# Tuning a minibinder against PTS glucose transporter subunit IIA

The target is PTS glucose transporter subunit IIA from Paenibacillaceae, possibly a single domain of it: MFKKSFFSTKRKTEEILISPMTGRVLAMEDVPDPVFSNKKAGLGIAVDPEAGTVVSPVDGELVHLFRTKHALWIRGESGLDILIHIGLDTVYMQGEGFKALAGSGERVKTGQPLSEFSLDLVRKKAVSAITPMFLITPSQIEHAEIELPDRAEMGVTPLMKVKVKPYAGDSVERRGTP

The starting design is a 69-residue minibinder: SREELAAFLREIRRRIERLGIKSPRIREFLEMLEDMLEAAGDDSPTPRVVLEFGNILLEEIEEAAEEQR

The binder's second and third helices lie across a hydrophobic patch on the target that includes Val35, Phe36, Phe66, Trp73, Leu83 and Ile136. The target's His70 and His85 adjoin the patch, and its Asp33, Lys40, Arg67, Arg75 and Asp89 supply charges around it.

All structures and binding effects described here come from prediction, not from measurement. Each trial mutates the incumbent, the best design so far, and is compared with it.

## Asp35Glu

What happens when the binder's Asp35, in helix 2, grows by one carbon? The predicted effect is strongly positive, and this variant becomes the incumbent. Aspartate touches the target's Phe66 and forms a salt bridge with Arg67. Glutamate keeps both and adds hydrogen bonds to His64 and the Arg67 backbone, probably thanks to its longer reach. Elsewhere, the binder's Phe53 and Ile56 come into contact with the target's Leu83 and Ala41, respectively.

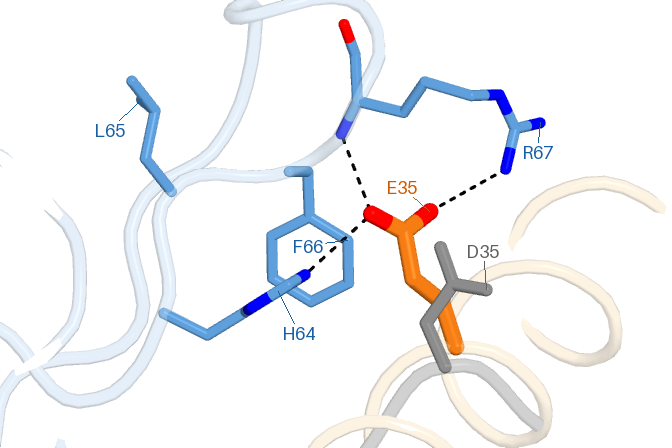
Asp35Glu beside the target's His64, Phe66 and Arg67, with the old side chain gray, the new one orange and target residues blue. Dashes in these pictures mark polar contacts in a single prediction; the discussion ignores those that don't recur across predictions.

## Phe29Leu

How does leucine compare with Phe29 in helix 2? Predicted binding is about the same, so the incumbent stays. Phenylalanine rests against the target's Val35 and Phe36, whereas leucine only grazes Val35, and the binder's Glu60 loses touch with the target's Lys40. The aromatic ring appears dispensable when another hydrophobic group replaces it.

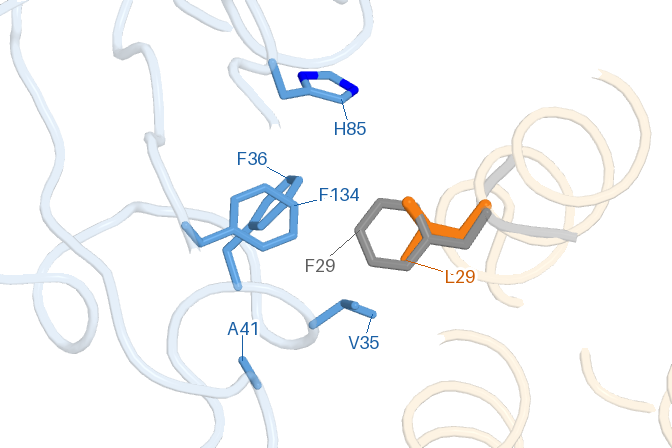
Phe29Leu with the target's Val35 and Phe36.

## Arg25Tyr

What does tyrosine do in place of Arg25 in helix 2? The variant ranks far lower. Arginine forms salt bridges with the target's Asp33 and Asp89 while lying against Val35 and Phe36. Tyrosine hydrogen-bonds to Asp33 and the Asp89 backbone, but neutral bonds seem a poor exchange for a positive charge between acids.

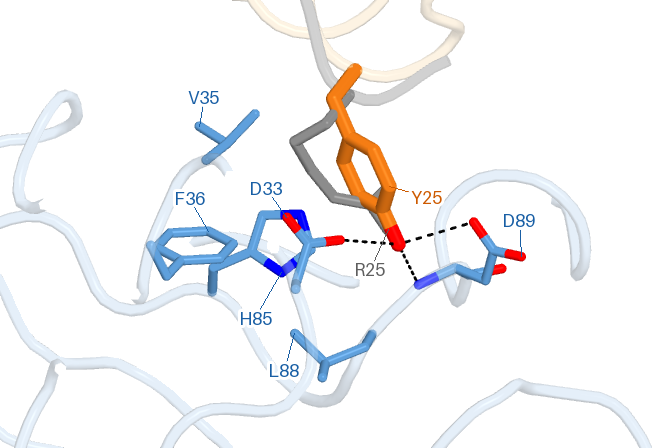
Arg25Tyr with the target's Asp33, Val35, Phe36 and Asp89.

## Met36Phe

What follows from swapping Met36, in helix 2, for phenylalanine? The mutation is predicted to diminish binding sharply. Methionine nestles against the target's Phe66 and Trp73, while the variant cannot be placed reliably. A rigid ring may not fit where a flexible chain does.

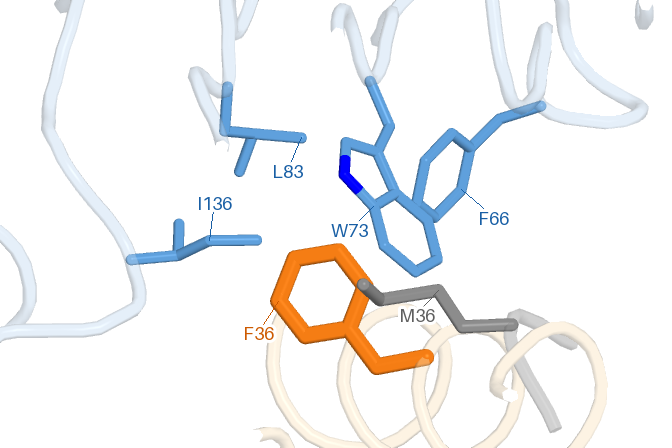
Met36Phe near the target's Phe66 and Trp73.

## Arg48Ile

How does the design respond when Arg48, in helix 3, becomes isoleucine? It ranks lower. Arginine contacts the target's Thr137 and Tyr167 and hydrogen-bonds to Ser139. Isoleucine merely brushes Thr137, and the contact between the binder's Glu60 and the target's Lys40 disappears. A short hydrophobic group may be ill suited to this fairly polar edge.

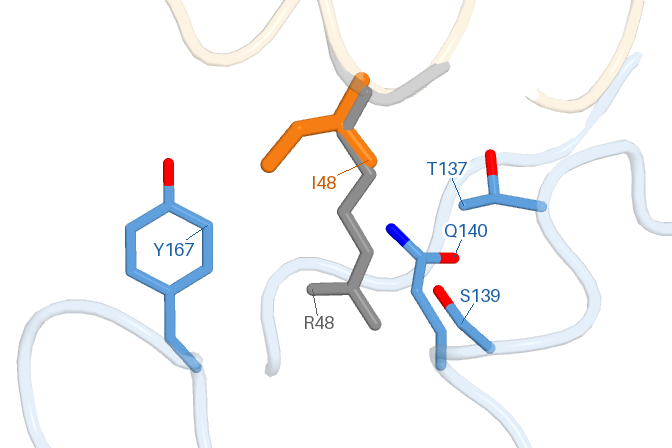
Arg48Ile with the target's Thr137, Ser139 and Tyr167.

## Ile56Leu

Does it matter whether position 56, in helix 3, holds isoleucine or leucine? The predicted effect is neutral, and the incumbent keeps isoleucine. Leucine gives up the target's Ala41 but still meets Ile136 and Pro138, which apparently suffices.

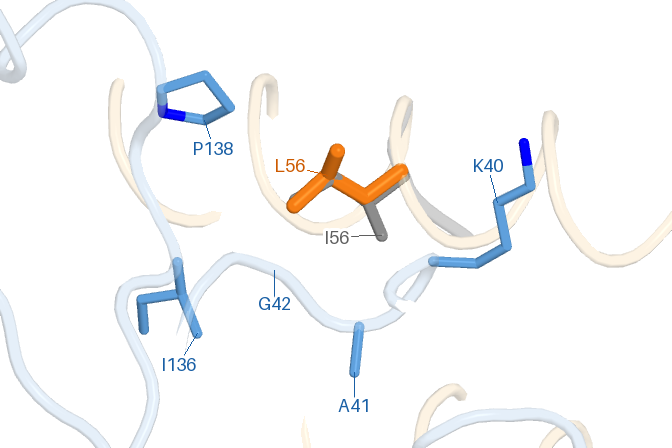
Ile56Leu with the target's Ala41, Ile136 and Pro138.

## Met32Ile

What if Met32, in helix 2, becomes isoleucine? The variant is expected to be a much weaker binder. Methionine reaches the target's Phe66, Leu83 and His85, but isoleucine retains only Phe66. Though still hydrophobic, the shorter, branched side chain probably leaves this spot underfilled.

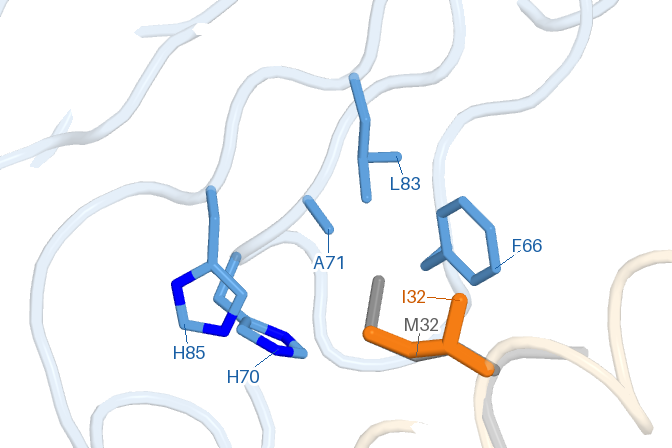
Met32Ile with the target's Phe66, Leu83 and His85.

## Met32Glu

And what if the same Met32 becomes glutamate? The predicted effect is strongly negative. No dependable model of the complex emerges. Glutamate has a similar length but would put a charge against the target's Phe66 and Leu83, so the position seems to need both reach and nonpolar character.

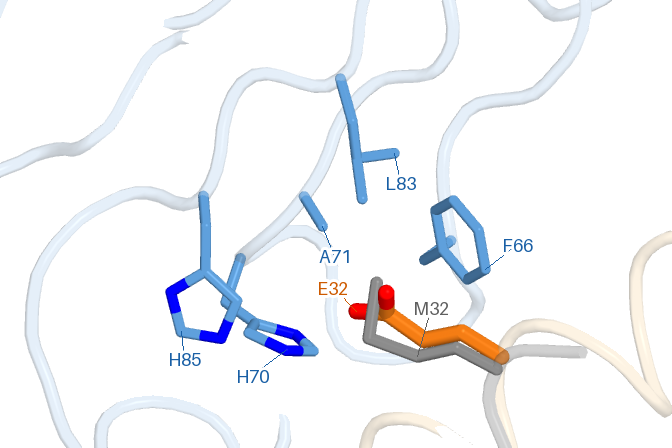
Met32Glu, laid onto the incumbent's pose, near the target's Phe66, Leu83 and His85.

## Glu28Gln/Met36Tyr/Phe53Met

How do Glu28Gln and Met36Tyr in helix 2 combine with Phe53Met in helix 3? Together they rank far lower, with no trustworthy placement on the target. In the incumbent, Glu28 hydrogen-bonds to the target's His70 and His85, Met36 meets Phe66 and Trp73, and Phe53 covers Leu83, Phe134 and Ile136. The ring at position 36 is a suspect, given Met36Phe, but the blame cannot be apportioned.

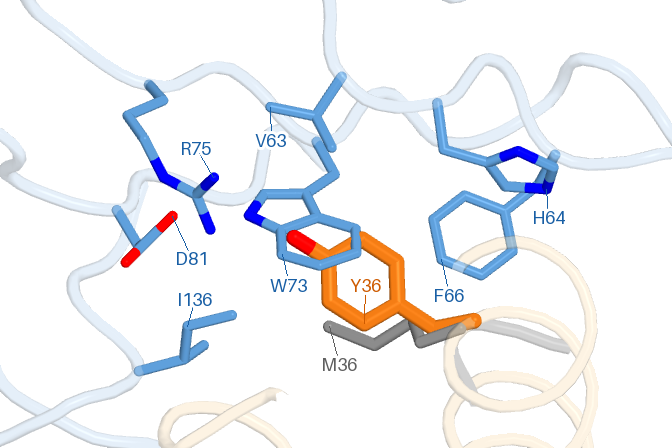
Met36Tyr, laid onto the incumbent's pose, near the target's Phe66 and Trp73.

## Arg25Leu/Glu35Arg/Glu63Asp

What comes of joining Arg25Leu and Glu35Arg in helix 2 with Glu63Asp in helix 3? The set is predicted to diminish binding greatly, and the binder's position becomes uncertain. Leu25 cannot form salt bridges with the target's Asp33 and Asp89, and Arg35 would bring a like charge to its Arg67. Either could be costly. The binder's Glu63, which only skims the target's Asn38 and Lys40, has less to lose.

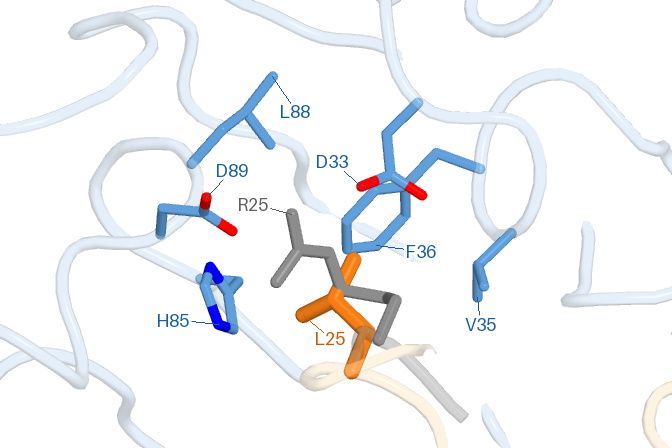
Arg25Leu near the target's Asp33, Val35, Phe36 and Asp89.

## Phe53Leu

How does leucine fare in place of Phe53 in helix 3? A much weaker binder is expected. Phenylalanine spans the target's Leu83, Phe134 and Ile136, while the leucine variant yields no reliable binding geometry. The broad ring is probably needed to cover this hydrophobic surface.

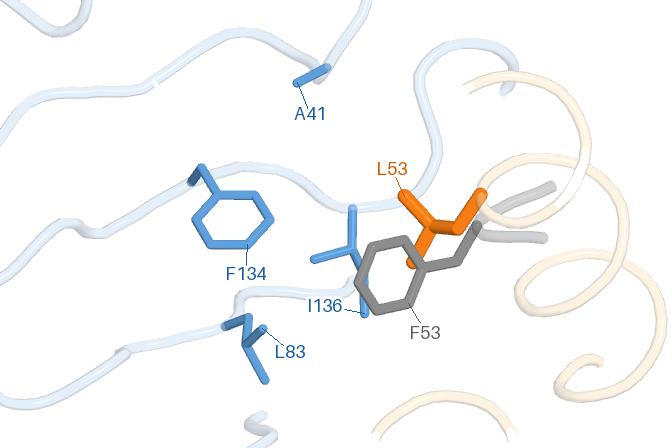
Phe53Leu near the target's Leu83, Phe134 and Ile136.

## Phe29Asp

What does aspartate do at position 29 of helix 2? The predicted effect is negative. The binder is modelled in a different pose, where Asp29 hydrogen-bonds to the target's His64 and touches Phe66, away from Val35 and Phe36. That nonpolar pair likely accommodates a charge poorly.

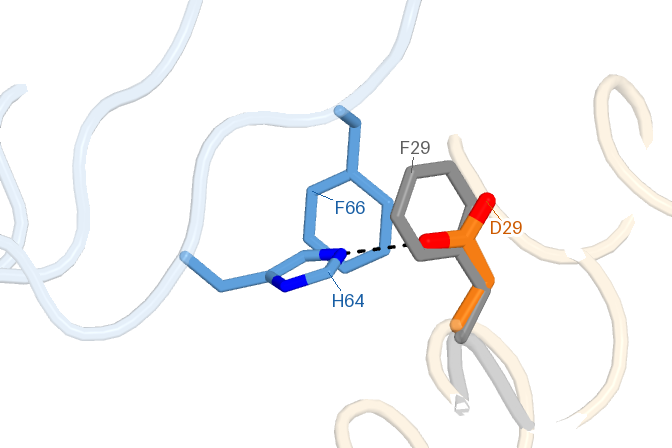
Phe29Asp with the target's His64 and Phe66, the old binder laid onto the new pose.

## Ile26Leu/Glu28Asp/Ile56Leu

What is the joint effect of Ile26Leu and Glu28Asp in helix 2 and Ile56Leu in helix 3? The variant ranks lower. Leu26 sits more fully against the target's Val35 than isoleucine does, and Asp28 keeps the hydrogen bonds to His70 and His85 while packing less against His85. Leu56 holds Pro138 but loses Ala41 and Ile136. With other contacts gained elsewhere, these changes offer no clear explanation.

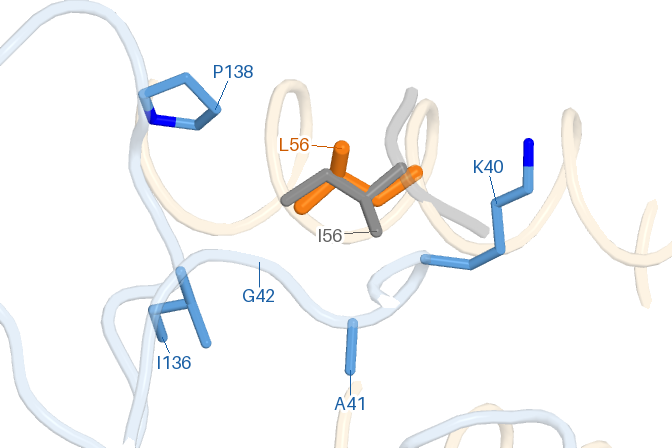
Ile56Leu with the target's Ala41, Ile136 and Pro138.

## Glu28Asp

What does Glu28Asp, in helix 2, do on its own? Predicted binding is essentially unchanged, and glutamate stays. Either acid hydrogen-bonds to the target's His70 and His85 and touches Val91. Since Ile56Leu is also neutral alone, the previous trial's decline may stem from Ile26Leu or from the combination.

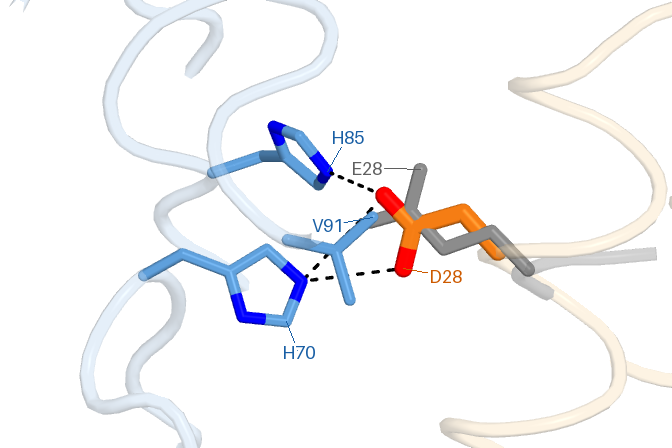
Glu28Asp with the target's His70, His85 and Val91.

## Phe29Glu

How does the longer acid, glutamate, perform at position 29 of helix 2? It is predicted to diminish binding severely. The pose changes again, and Glu29 lies against the target's His64 instead of Val35 and Phe36. With leucine tolerated and both acids disfavored, hydrophobicity appears to be the requirement.

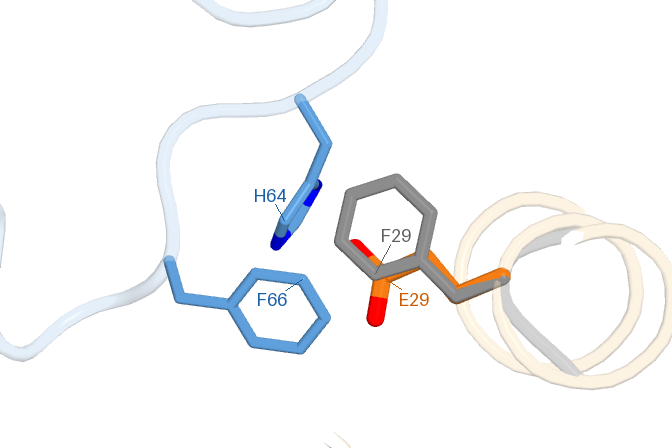
Phe29Glu with the target's His64 and Phe66, the old binder laid onto the new pose.

## Glu35Tyr

What happens if Glu35, in helix 2, becomes tyrosine? The design ranks far lower, and its docking cannot be trusted. Tyrosine is bulky and cannot form glutamate's salt bridge with the target's Arg67. It may also disrupt the hydrogen bonds to His64 and the Arg67 backbone.

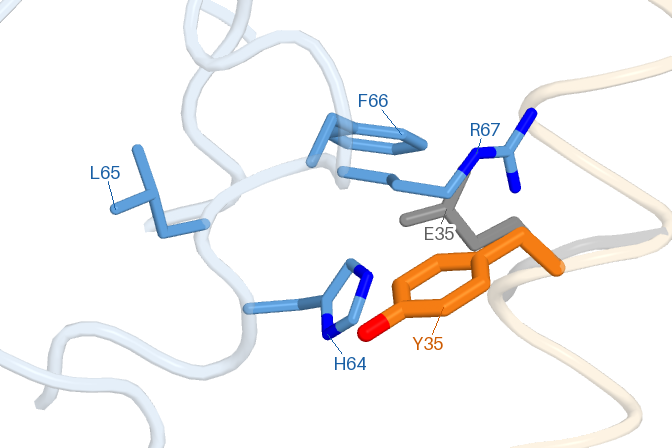
Glu35Tyr, laid onto the incumbent's pose, near the target's His64, Phe66 and Arg67.

## Pro45Glu

What does replacing Pro45, in helix 3, with glutamate bring? The mutation is predicted to boost binding and passes into a new incumbent. Proline touches the target's Arg75, and glutamate keeps that contact while also reaching Tyr167. The binder's Ile26 settles against the target's Val35 too. A negative charge near Arg75 may help, although no salt bridge is modelled between them.

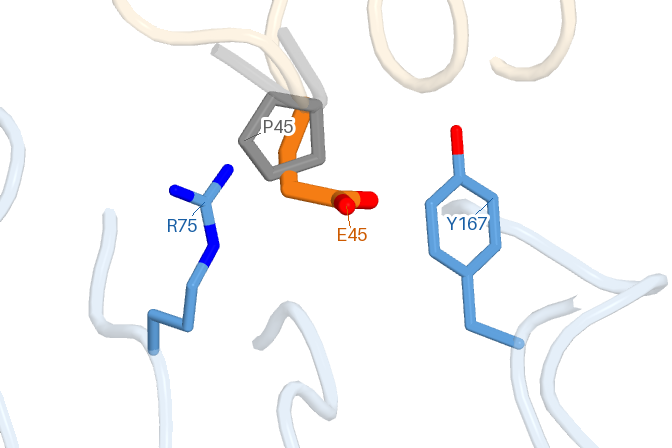
Pro45Glu with the target's Arg75 and Tyr167.

## Thr46Asp/Arg48Glu/Val49Ala

How do Thr46Asp, Arg48Glu and Val49Ala act together in helix 3? The variant ranks higher, and the incumbent takes on all three. Asp46 keeps threonine's contact with the target's Trp73 and adds a salt bridge to Arg75, which parts from the binder's Asp43 and Glu45. Ala49 retains the target's Trp73 and Asp81 but loses Ile136. Glu48 makes no lasting contact, so arginine's ties to Thr137, Ser139 and Tyr167 are dispensable here. The new salt bridge is a plausible source of the gain, but no mutation in this set is tested alone.

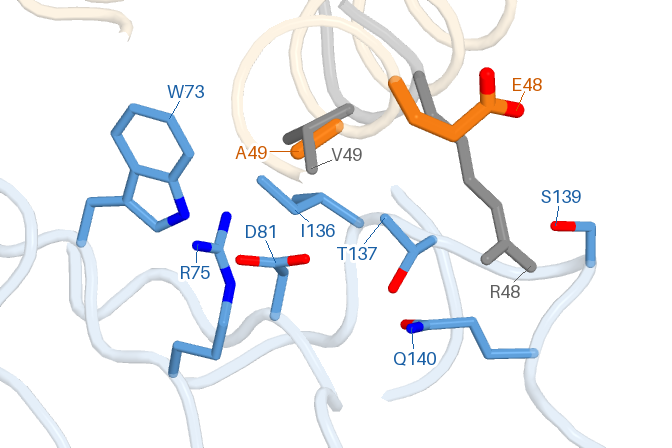
Val49Ala and Arg48Glu with the target's Trp73, Arg75, Asp81, Ile136, Thr137 and Ser139.

## The resulting design

The best design carries Asp35Glu/Pro45Glu/Thr46Asp/Arg48Glu/Val49Ala and ranks far higher than the start, with a confidently predicted interface.

Its sequence is: SREELAAFLREIRRRIERLGIKSPRIREFLEMLEEMLEAAGDDSEDPEAVLEFGNILLEEIEEAAEEQR

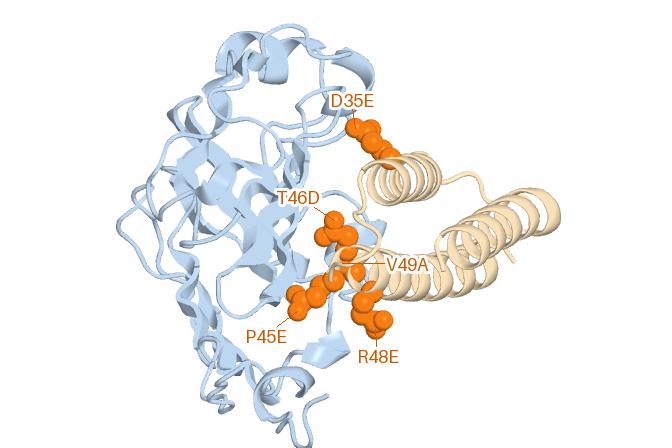
The final complex, with the target pale blue, the binder pale orange and the side chains that differ from the start as orange spheres.

## What this target wants from a binder

In the center, the predictions favor well-fitted hydrophobic side chains: flexible methionines at binder positions 32 and 36, against the target's Phe66 and its neighbors, and phenylalanine at 53, over Leu83, Phe134 and Ile136. Position 29 accepts phenylalanine or leucine, and position 56 isoleucine or leucine.

Around that core, they favor complementary polar groups: arginine at 25 for the target's Asp33 and Asp89, an acid at 28 for His70 and His85, and glutamate at 35 for His64 and Arg67. Glutamate at 45, which pairs with the target's Arg11 in the final model, is also favored, as is aspartate at 46, facing Arg75, when accompanied by Glu48 and Ala49.

The predictions argue against acids at 29 or 32, isoleucine at 32 or 48, aromatic rings at 36, leucine at 53, and tyrosine in place of the charges at 25 or 35.